Tuning a nanobody to a positively charged site on holo-[acyl-carrier-protein] synthase

A glutamate projects from a helix of the target into a site otherwise crowded with arginines and lysines. The target is holo-[acyl-carrier-protein] synthase from an unclassified member of Candidatus Omnitrophota, and the binder is a 120-residue nanobody.

Target sequence: MKILQGIDLVKISRMEAAIKRGGKRFLERVFSKAERKYCSGKRMMFEHYAARFAAKEALIKATGIRLKKGQRLAEIEVRHEKTGKPFLSLTTAMRRAARLDARDRVELSIAHEREYAIANVVIVKPR

Starting nanobody: QVQLQESGGGLVQAGGSLRLSCAASGSSNPFYRWDWDRQAPGKQRELVATIRLLSSPEYADSVKGRFTISRDNAKNTVYLQMNSLKPEDTAVYYCNALDIFPEGEPEEYWGQGTQVTVSS

Predicted structure:
Amino acid sequence: MKILQGIDLVKISRMEAAIKRGGKRFLERVFSKAERKYCSGKRMMFEHYAARFAAKEALIKATGIRLKKGQRLAEIEVRHEKTGKPFLSLTTAMRRAARLDARDRVELSIAHEREYAIANVVIVKPR
Amino acid sequence: QVQLQESGGGLVQAGGSLRLSCAASGSSNPFYRWDWDRQAPGKQRELVATIRLLSSPEYADSVKGRFTISRDNAKNTVYLQMNSLKPEDTAVYYCNALDIFPEGEPEEYWGQGTQVTVSS
Repeated sequence: MKILQGIDLVKISRMEAAIKRGGKRFLERVFSKAERKYCSGKRMMFEHYAARFAAKEALIKATGIRLKKGQRLAEIEVRHEKTGKPFLSLTTAMRRAARLDARDRVELSIAHEREYAIANVVIVKPR
Repeated sequence: QVQLQESGGGLVQAGGSLRLSCAASGSSNPFYRWDWDRQAPGKQRELVATIRLLSSPEYADSVKGRFTISRDNAKNTVYLQMNSLKPEDTAVYYCNALDIFPEGEPEEYWGQGTQVTVSS
């Protein structure tokens, strides 16, 4: 059994600035359509965007993946179960790049407060 | 057209310090990620340090505590401060950047490399 871990902390004001500078193009490259719909419907939308960014970064840290030409952060998607629990959903291409197979378990935890969002990713590889 | 140019390499005595720079021309956007890689003769290229947008730096275990990566977005430049250099650090050092802002697909750029030689 192998355990991988990644954690990331994002200052919400810096996320807000990045979105304002990059506009629609930044949002589409970093966040999926579903993520943008979810976050833009929130009163505190930049907290929710920062949390998703932190989750994607935490996964990158846990897996050691180096994003390459043509790959987008939007391929690492934060979704929610009916209970409201967040989880990560990756495209097939991104799962392969991260060396994640069907038996690997990926667990996500997110918290955010006025200034910061934090995400932790734990990966359990049975082998 | 984006181009990356490394500078600051050279010959230095063991225990010494060097500061590498890598400047991007042809882009006004800050890059999502800057990396420093190195390749010693006869060895595979290895990641030395990485700094991503809105995230803290990460380092290879072999350089942790001795090397520091930093960025200056206004100058579109990344730096590698190398302290306590060892002969094992002798390599060609390359910068790499990933741009996620252009209209097309994300683009990755590589510099030509700069030689660092650490004498014992």

Residues are numbered sequentially along each chain, not by an antibody scheme. All structures and all effects on binding are computed predictions, not measurements.

At the start, the binder's Y32 (CDR1) and R52 (CDR2) both engage that glutamate, E57. Its D35 and framework D37 pair with target R66, while CDR3 reaches target R29 and the loop around G70. Each mutant is made from the current lead, initially this design.

The first mutant combines D35→E in CDR1 with P106→Q in CDR3. In this binder, the pair is predicted to reduce binding. The longer glutamate keeps the salt bridge to target R66 but no longer packs against it. The proline lay against target G70 and R72, with a backbone hydrogen bond to G70, whereas glutamine finds no lasting contact. Binder E105 also loses its salt bridge to target R72, suggesting that the rigid proline positions its neighbor.

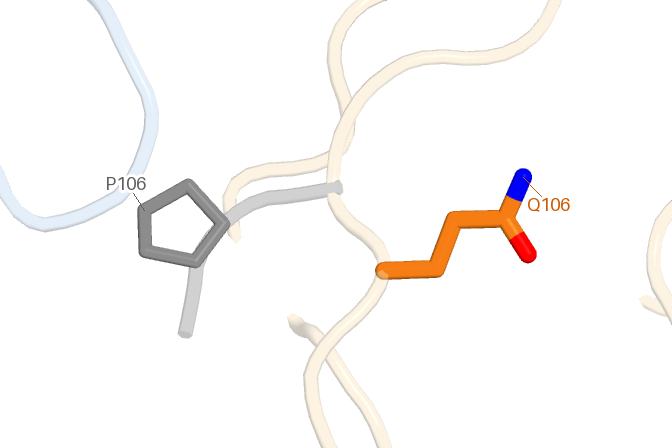
P106→Q with the old binder laid onto the new pose, the old side chain gray and the new orange; target residues, blue when drawn, lie out of range. Dashes in these pictures mark polar contacts in a single prediction; some don't hold up in repeat predictions, and the text doesn't count them.

The second mutant carries L53→Y in CDR2 with L98→Y and P106→T in CDR3. Per the model, binding moves downward. Both tyrosines add contacts: Y53 rests on target A18 and F26, while Y98 keeps the leucine's contact with target L67 and hydrogen bonds to the backbone of K68 and Q71. Threonine, however, loses the proline's contacts, and the binder's E105 salt bridge disappears again. That loss may outweigh the gains.

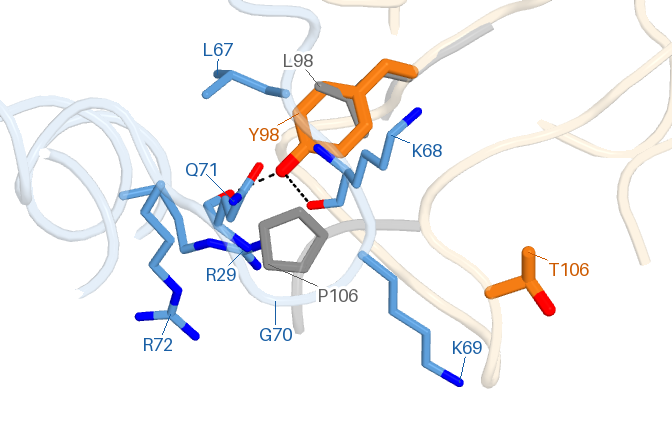
L98→Y and P106→T beside target R29 and the stretch from L67 to R72.

The third mutant pairs Y32→K with S55→T in CDR2. Judged against the current lead, it confers greatly diminished predicted binding. The tyrosine hydrogen bonded to target E57 and lay against L73, and the serine bonded to target D8 and K61. The mutant cannot be placed reliably, so its contacts are unknown. Lysine could in principle pair with E57, but it lacks the ring and brings positive charge to a positive site.

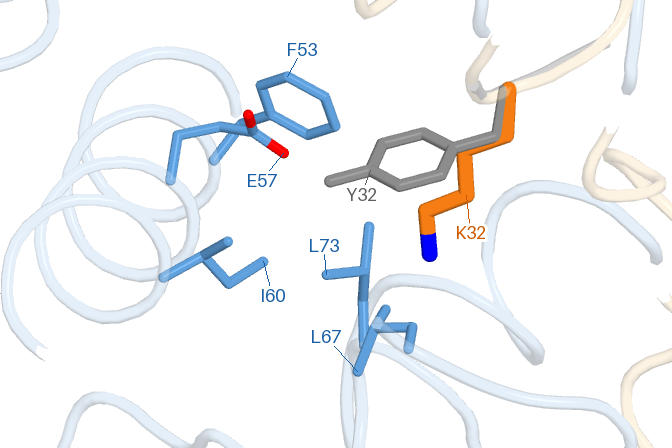
Y32→K laid onto the earlier design's pose, among target F53, E57, I60, L67 and L73.

The fourth mutant joins Y32→S to D35→E. With these in place, the binder is expected to hold the target far more loosely. No dependable structure emerges. Serine retains a hydroxyl but is probably too short to reach target E57 or cover L73, and the longer acid facing target R66 may add to the cost.

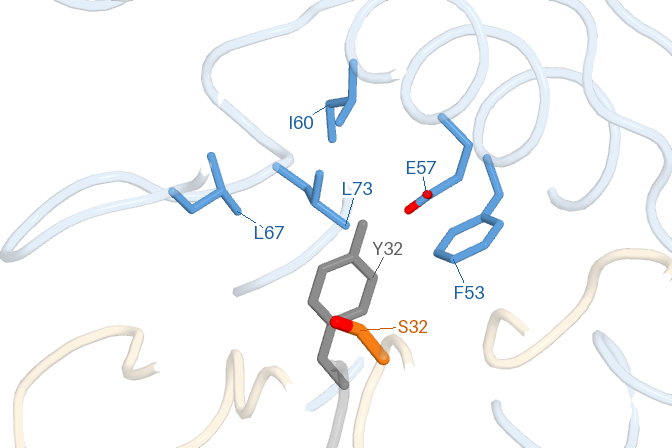
Y32→S among target F53, E57, I60, L67 and L73.

The fifth mutant has D35→W and S55→T. The prediction places it far below the current lead. Its bound position is uncertain, but tryptophan cannot reproduce the aspartate's salt bridge to target R66. Threonine's extra methyl might also hinder hydrogen bonding to target D8 and K61, though the two effects cannot be separated.

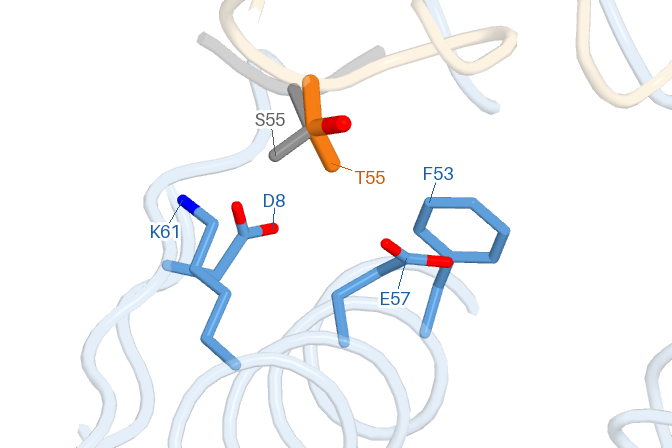
S55→T with target D8, F53, E57 and K61.

The sixth mutant puts P102→Y and G104→Y into CDR3. In this binder, the replacements reduce predicted binding. Both original residues hydrogen bond to target R29 through their backbones. Y102 preserves its bond, but Y104 only grazes target R29 and R72. Glycine may permit a turn that larger residues disfavor, and a new bond from binder S55 to target E57 evidently does not compensate.

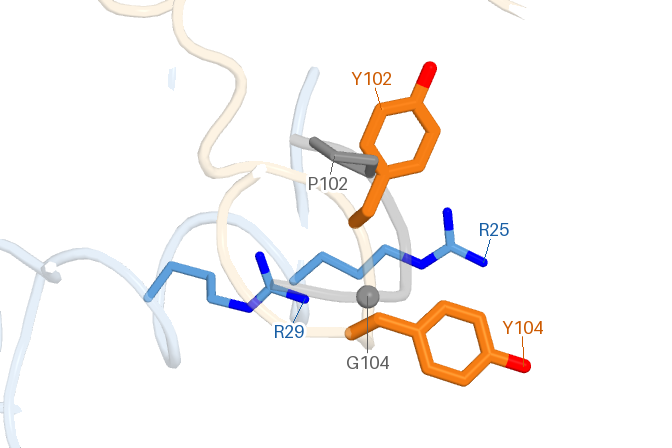
P102→Y and G104→Y near target R25 and R29.

The seventh mutant, still built on the starting design, combines P30→E in CDR1 with E107→Y in CDR3. Per the model, binding moves upward, and this becomes the current lead. Where proline simply leaned on target R21, glutamate forms a salt bridge. The tyrosine lies against target K69, which the old glutamate scarcely reached. Binder F101 also gains a backbone hydrogen bond to target R25 and contact with R29. Either replacement could be responsible, since long basic side chains offer both a charged tip and a hydrocarbon stem.

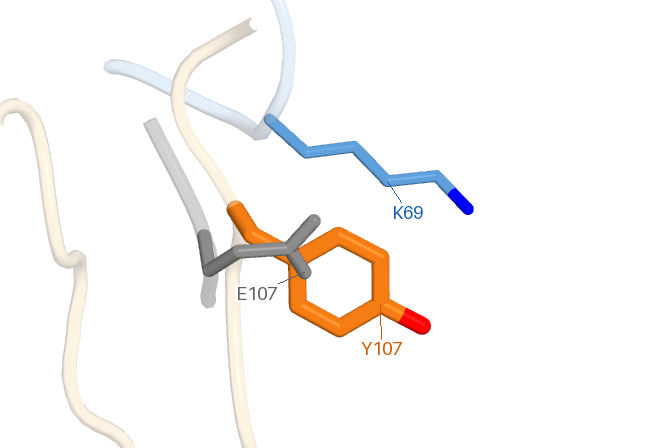
E107→Y beside target K69.

The eighth mutant introduces Y32→R, L54→E and F101→W, one in each CDR. Judged against the current lead, these confer sharply diminished binding in the model. No trustworthy placement results, so only the old contacts offer clues. The leucine sat against target R14, M15 and F53, a partly hydrophobic patch where burying a carboxylate could be costly. Arginine removes the ring that met target L67 and L73, and tryptophan may be too bulky where phenylalanine met target F26, R29 and V30.

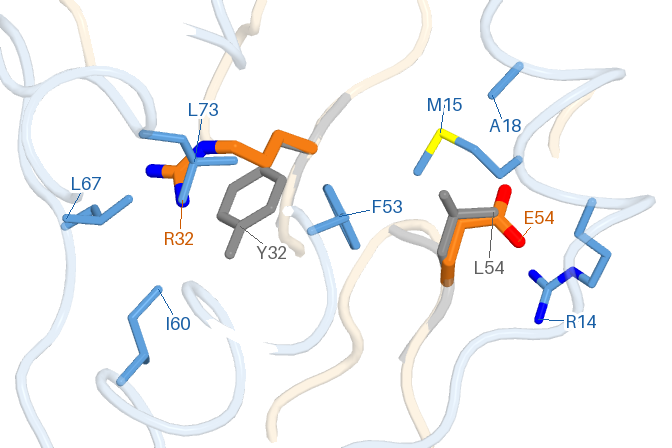
Y32→R and L54→E laid onto the earlier design's pose, near target R14, M15, F53, L67 and L73.

The ninth mutant carries N29→Y in CDR1, D35→R and Y107→P. Once these are made, the binder is predicted to bind much more loosely. Its geometry is unresolved. The asparagine only brushed target R25, so the charge reversal is a likelier culprit, setting an arginine opposite target R66 in place of a salt bridge. Proline also removes the ring that rested on target K69.

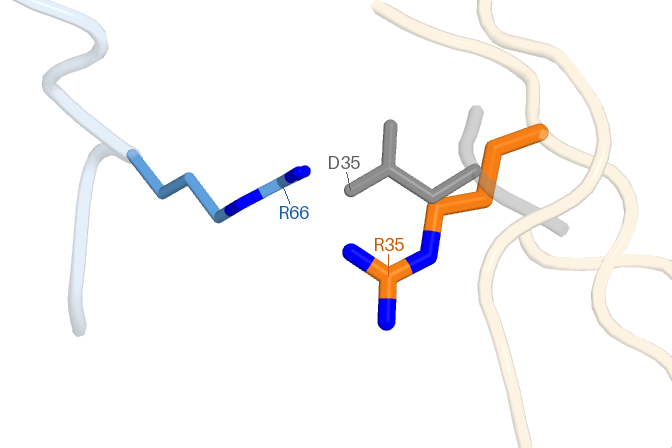
D35→R beside target R66.

The tenth mutant pairs E58→D in CDR2 with P106→A. Its computed binding falls far below that of the current lead. The shorter acid hardly reaches target K61, against which glutamate packed. Alanine gives up the proline's hold on target G70 and R72 and merely skims K69. Elsewhere, binder Y32 trades target L67 for F53, and binder F101 loses its contacts with target R25 and R29, suggesting a wider shift.

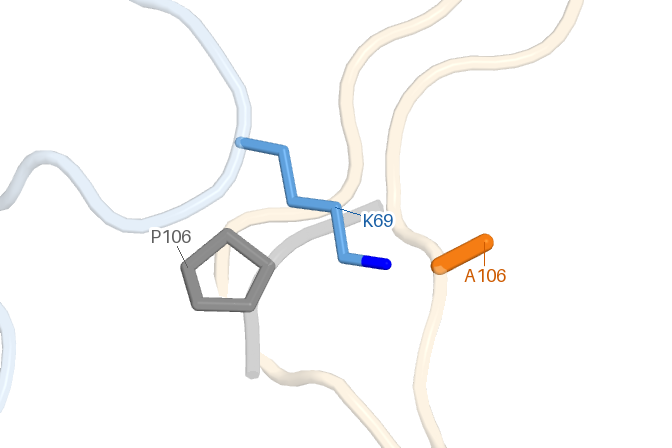
P106→A near target K69, with the old binder laid onto the new pose.

The eleventh mutant contains L98→P and G104→I. In this binder, they are predicted to reduce binding severely. The leucine touched target L67 and the glycine backbone bonded to target R29, but the new contacts cannot be assigned. Proline and branched isoleucine both restrict backbone angles, so either might distort CDR3.

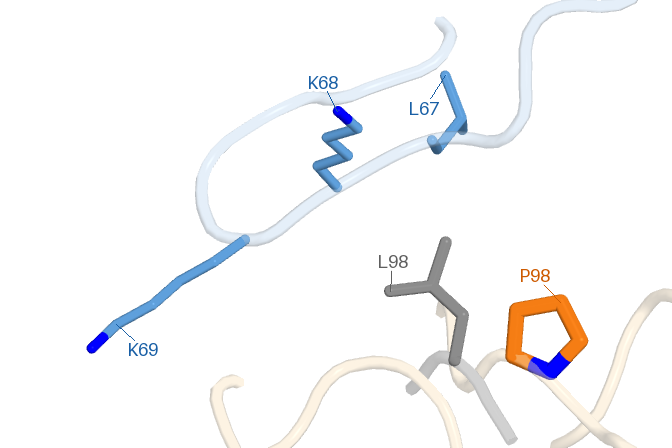
L98→P with target L67, K68 and K69.

The twelfth mutant removes two hydroxyls through Y32→F and Y107→F. Per the model, binding moves steeply downward. The complex has no well-defined arrangement. Binder Y107 only packed against target K69, which phenylalanine should also manage, whereas Y32 hydrogen bonded to target E57. The hydroxyl of Y32 is therefore the likelier loss, although it is not tested alone.

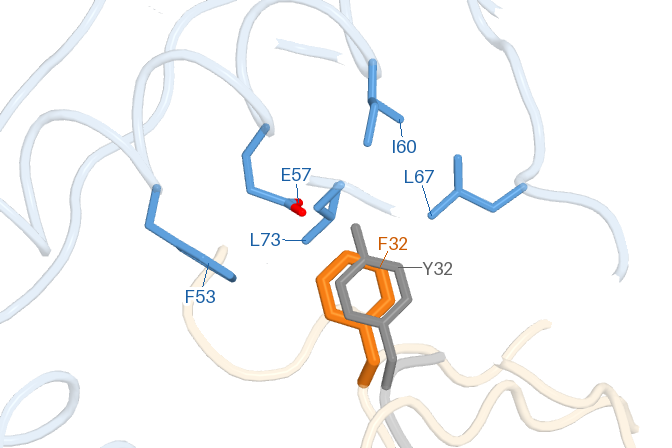
Y32→F among target F53, E57, I60, L67 and L73.

The thirteenth mutant combines E58→Q, F101→N and P102→T. Judged against the current lead, it confers improved predicted binding, and all three replacements are carried forward. Glutamine has glutamate's length and still lies against target K61. Asparagine gives up the ring's packing against target F26, R29 and V30, but hydrogen bonds to the backbone of G22 and F26 and rests on R25. Threonine keeps the backbone bond to target R29 while losing that to R25. Binder I100 and P106 gain packing on target F26 and R29, respectively. The asparagine's new bonds plausibly help, but the credit belongs to the set.

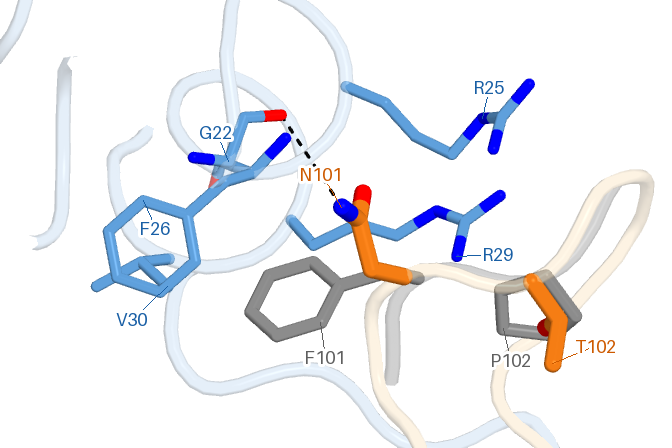
F101→N and P102→T with target G22, R25, F26, R29 and V30.

The fourteenth mutant has L54→E, S55→N and N101→T. With these in place, the modelled binder holds the target far more loosely. No reliable complex is obtained. Glutamate again replaces the leucine that faced target M15 and F53. Asparagine may not fit where serine bridged target D8 and K61, and threonine may be unable to reproduce the amide's bonds to the target backbone.

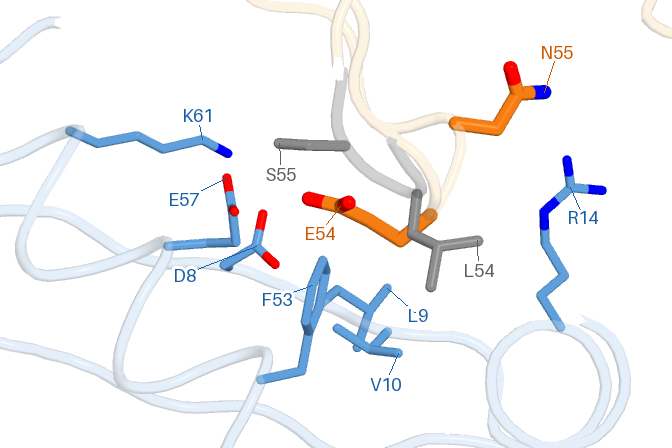
L54→E and S55→N near target D8, R14, F53, E57 and K61.

The fifteenth mutant pairs I100→Q in CDR3 with Y107→E. The prediction places it above the current lead, which it replaces. Glutamine gives up isoleucine's contact with target F26 but keeps the backbone bond to R29, lies along R29 and R72, and hydrogen bonds to the backbone of Q71 and L73. The tyrosine had by now almost lost touch with target K69, and the restored glutamate forms a salt bridge there. It made none in the starting design, so its value probably depends on the surrounding loop. Binder E108 also gains a bond to the backbone of target K69, while binder S55 loses its bond to target K61.

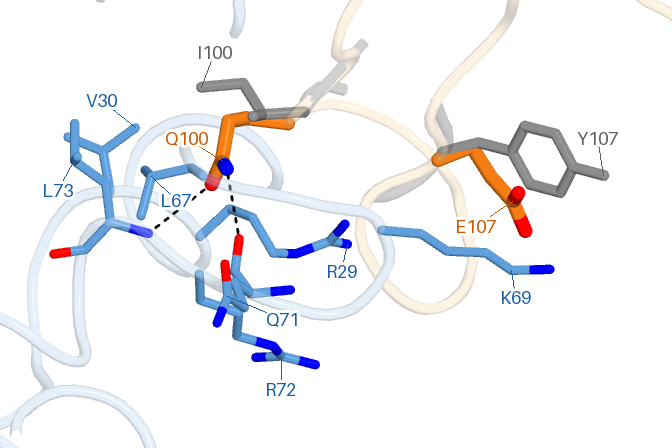
I100→Q and Y107→E with target R29, K69, Q71, R72 and L73.

This mutant is the best design overall, with predicted binding far better than at the start. Its net replacements are P30→E, E58→Q, I100→Q, F101→N and P102→T.

Final nanobody: QVQLQESGGGLVQAGGSLRLSCAASGSSNEFYRWDWDRQAPGKQRELVATIRLLSSPQYADSVKGRFTISRDNAKNTVYLQMNSLKPEDTAVYYCNALDQNTEGEPEEYWGQGTQVTVSS

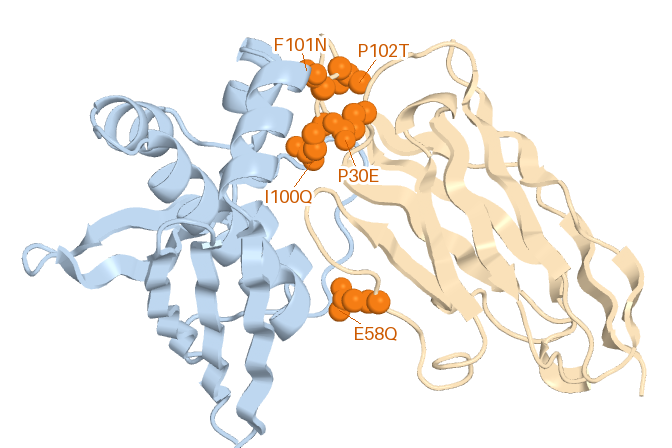
The final complex, with the target pale blue, the binder pale orange and side chains that differ from the start as orange spheres.

Because every mutant carries several replacements, preferences at single positions remain inferences. The predictions favor a binder with tyrosine at 32, offering its hydroxyl to target E57 and its ring to F53 and L73, with binder R52 supplying the countercharge. They favor acids aimed at particular basic residues of the target: E30 at R21, D35 and D37 at R66, E103 at R25, E105 at R72 and E107 at K69. In CDR2 they favor leucine at 54 against target M15 and F53, a small serine at 55 beside target D8, and a side chain at 58 long enough to reach target K61.

In CDR3 they favor amides at 100 and 101 that hydrogen bond to the target's backbone, with T102 and G104 meeting target R29, and P106 against target G70. The changes to avoid are those found in poorly ranked mutants: replacing the binder's Y32, even with phenylalanine, altering D35, putting an acid at 54, enlarging S55 or G104, introducing proline at 98, and removing it from 106.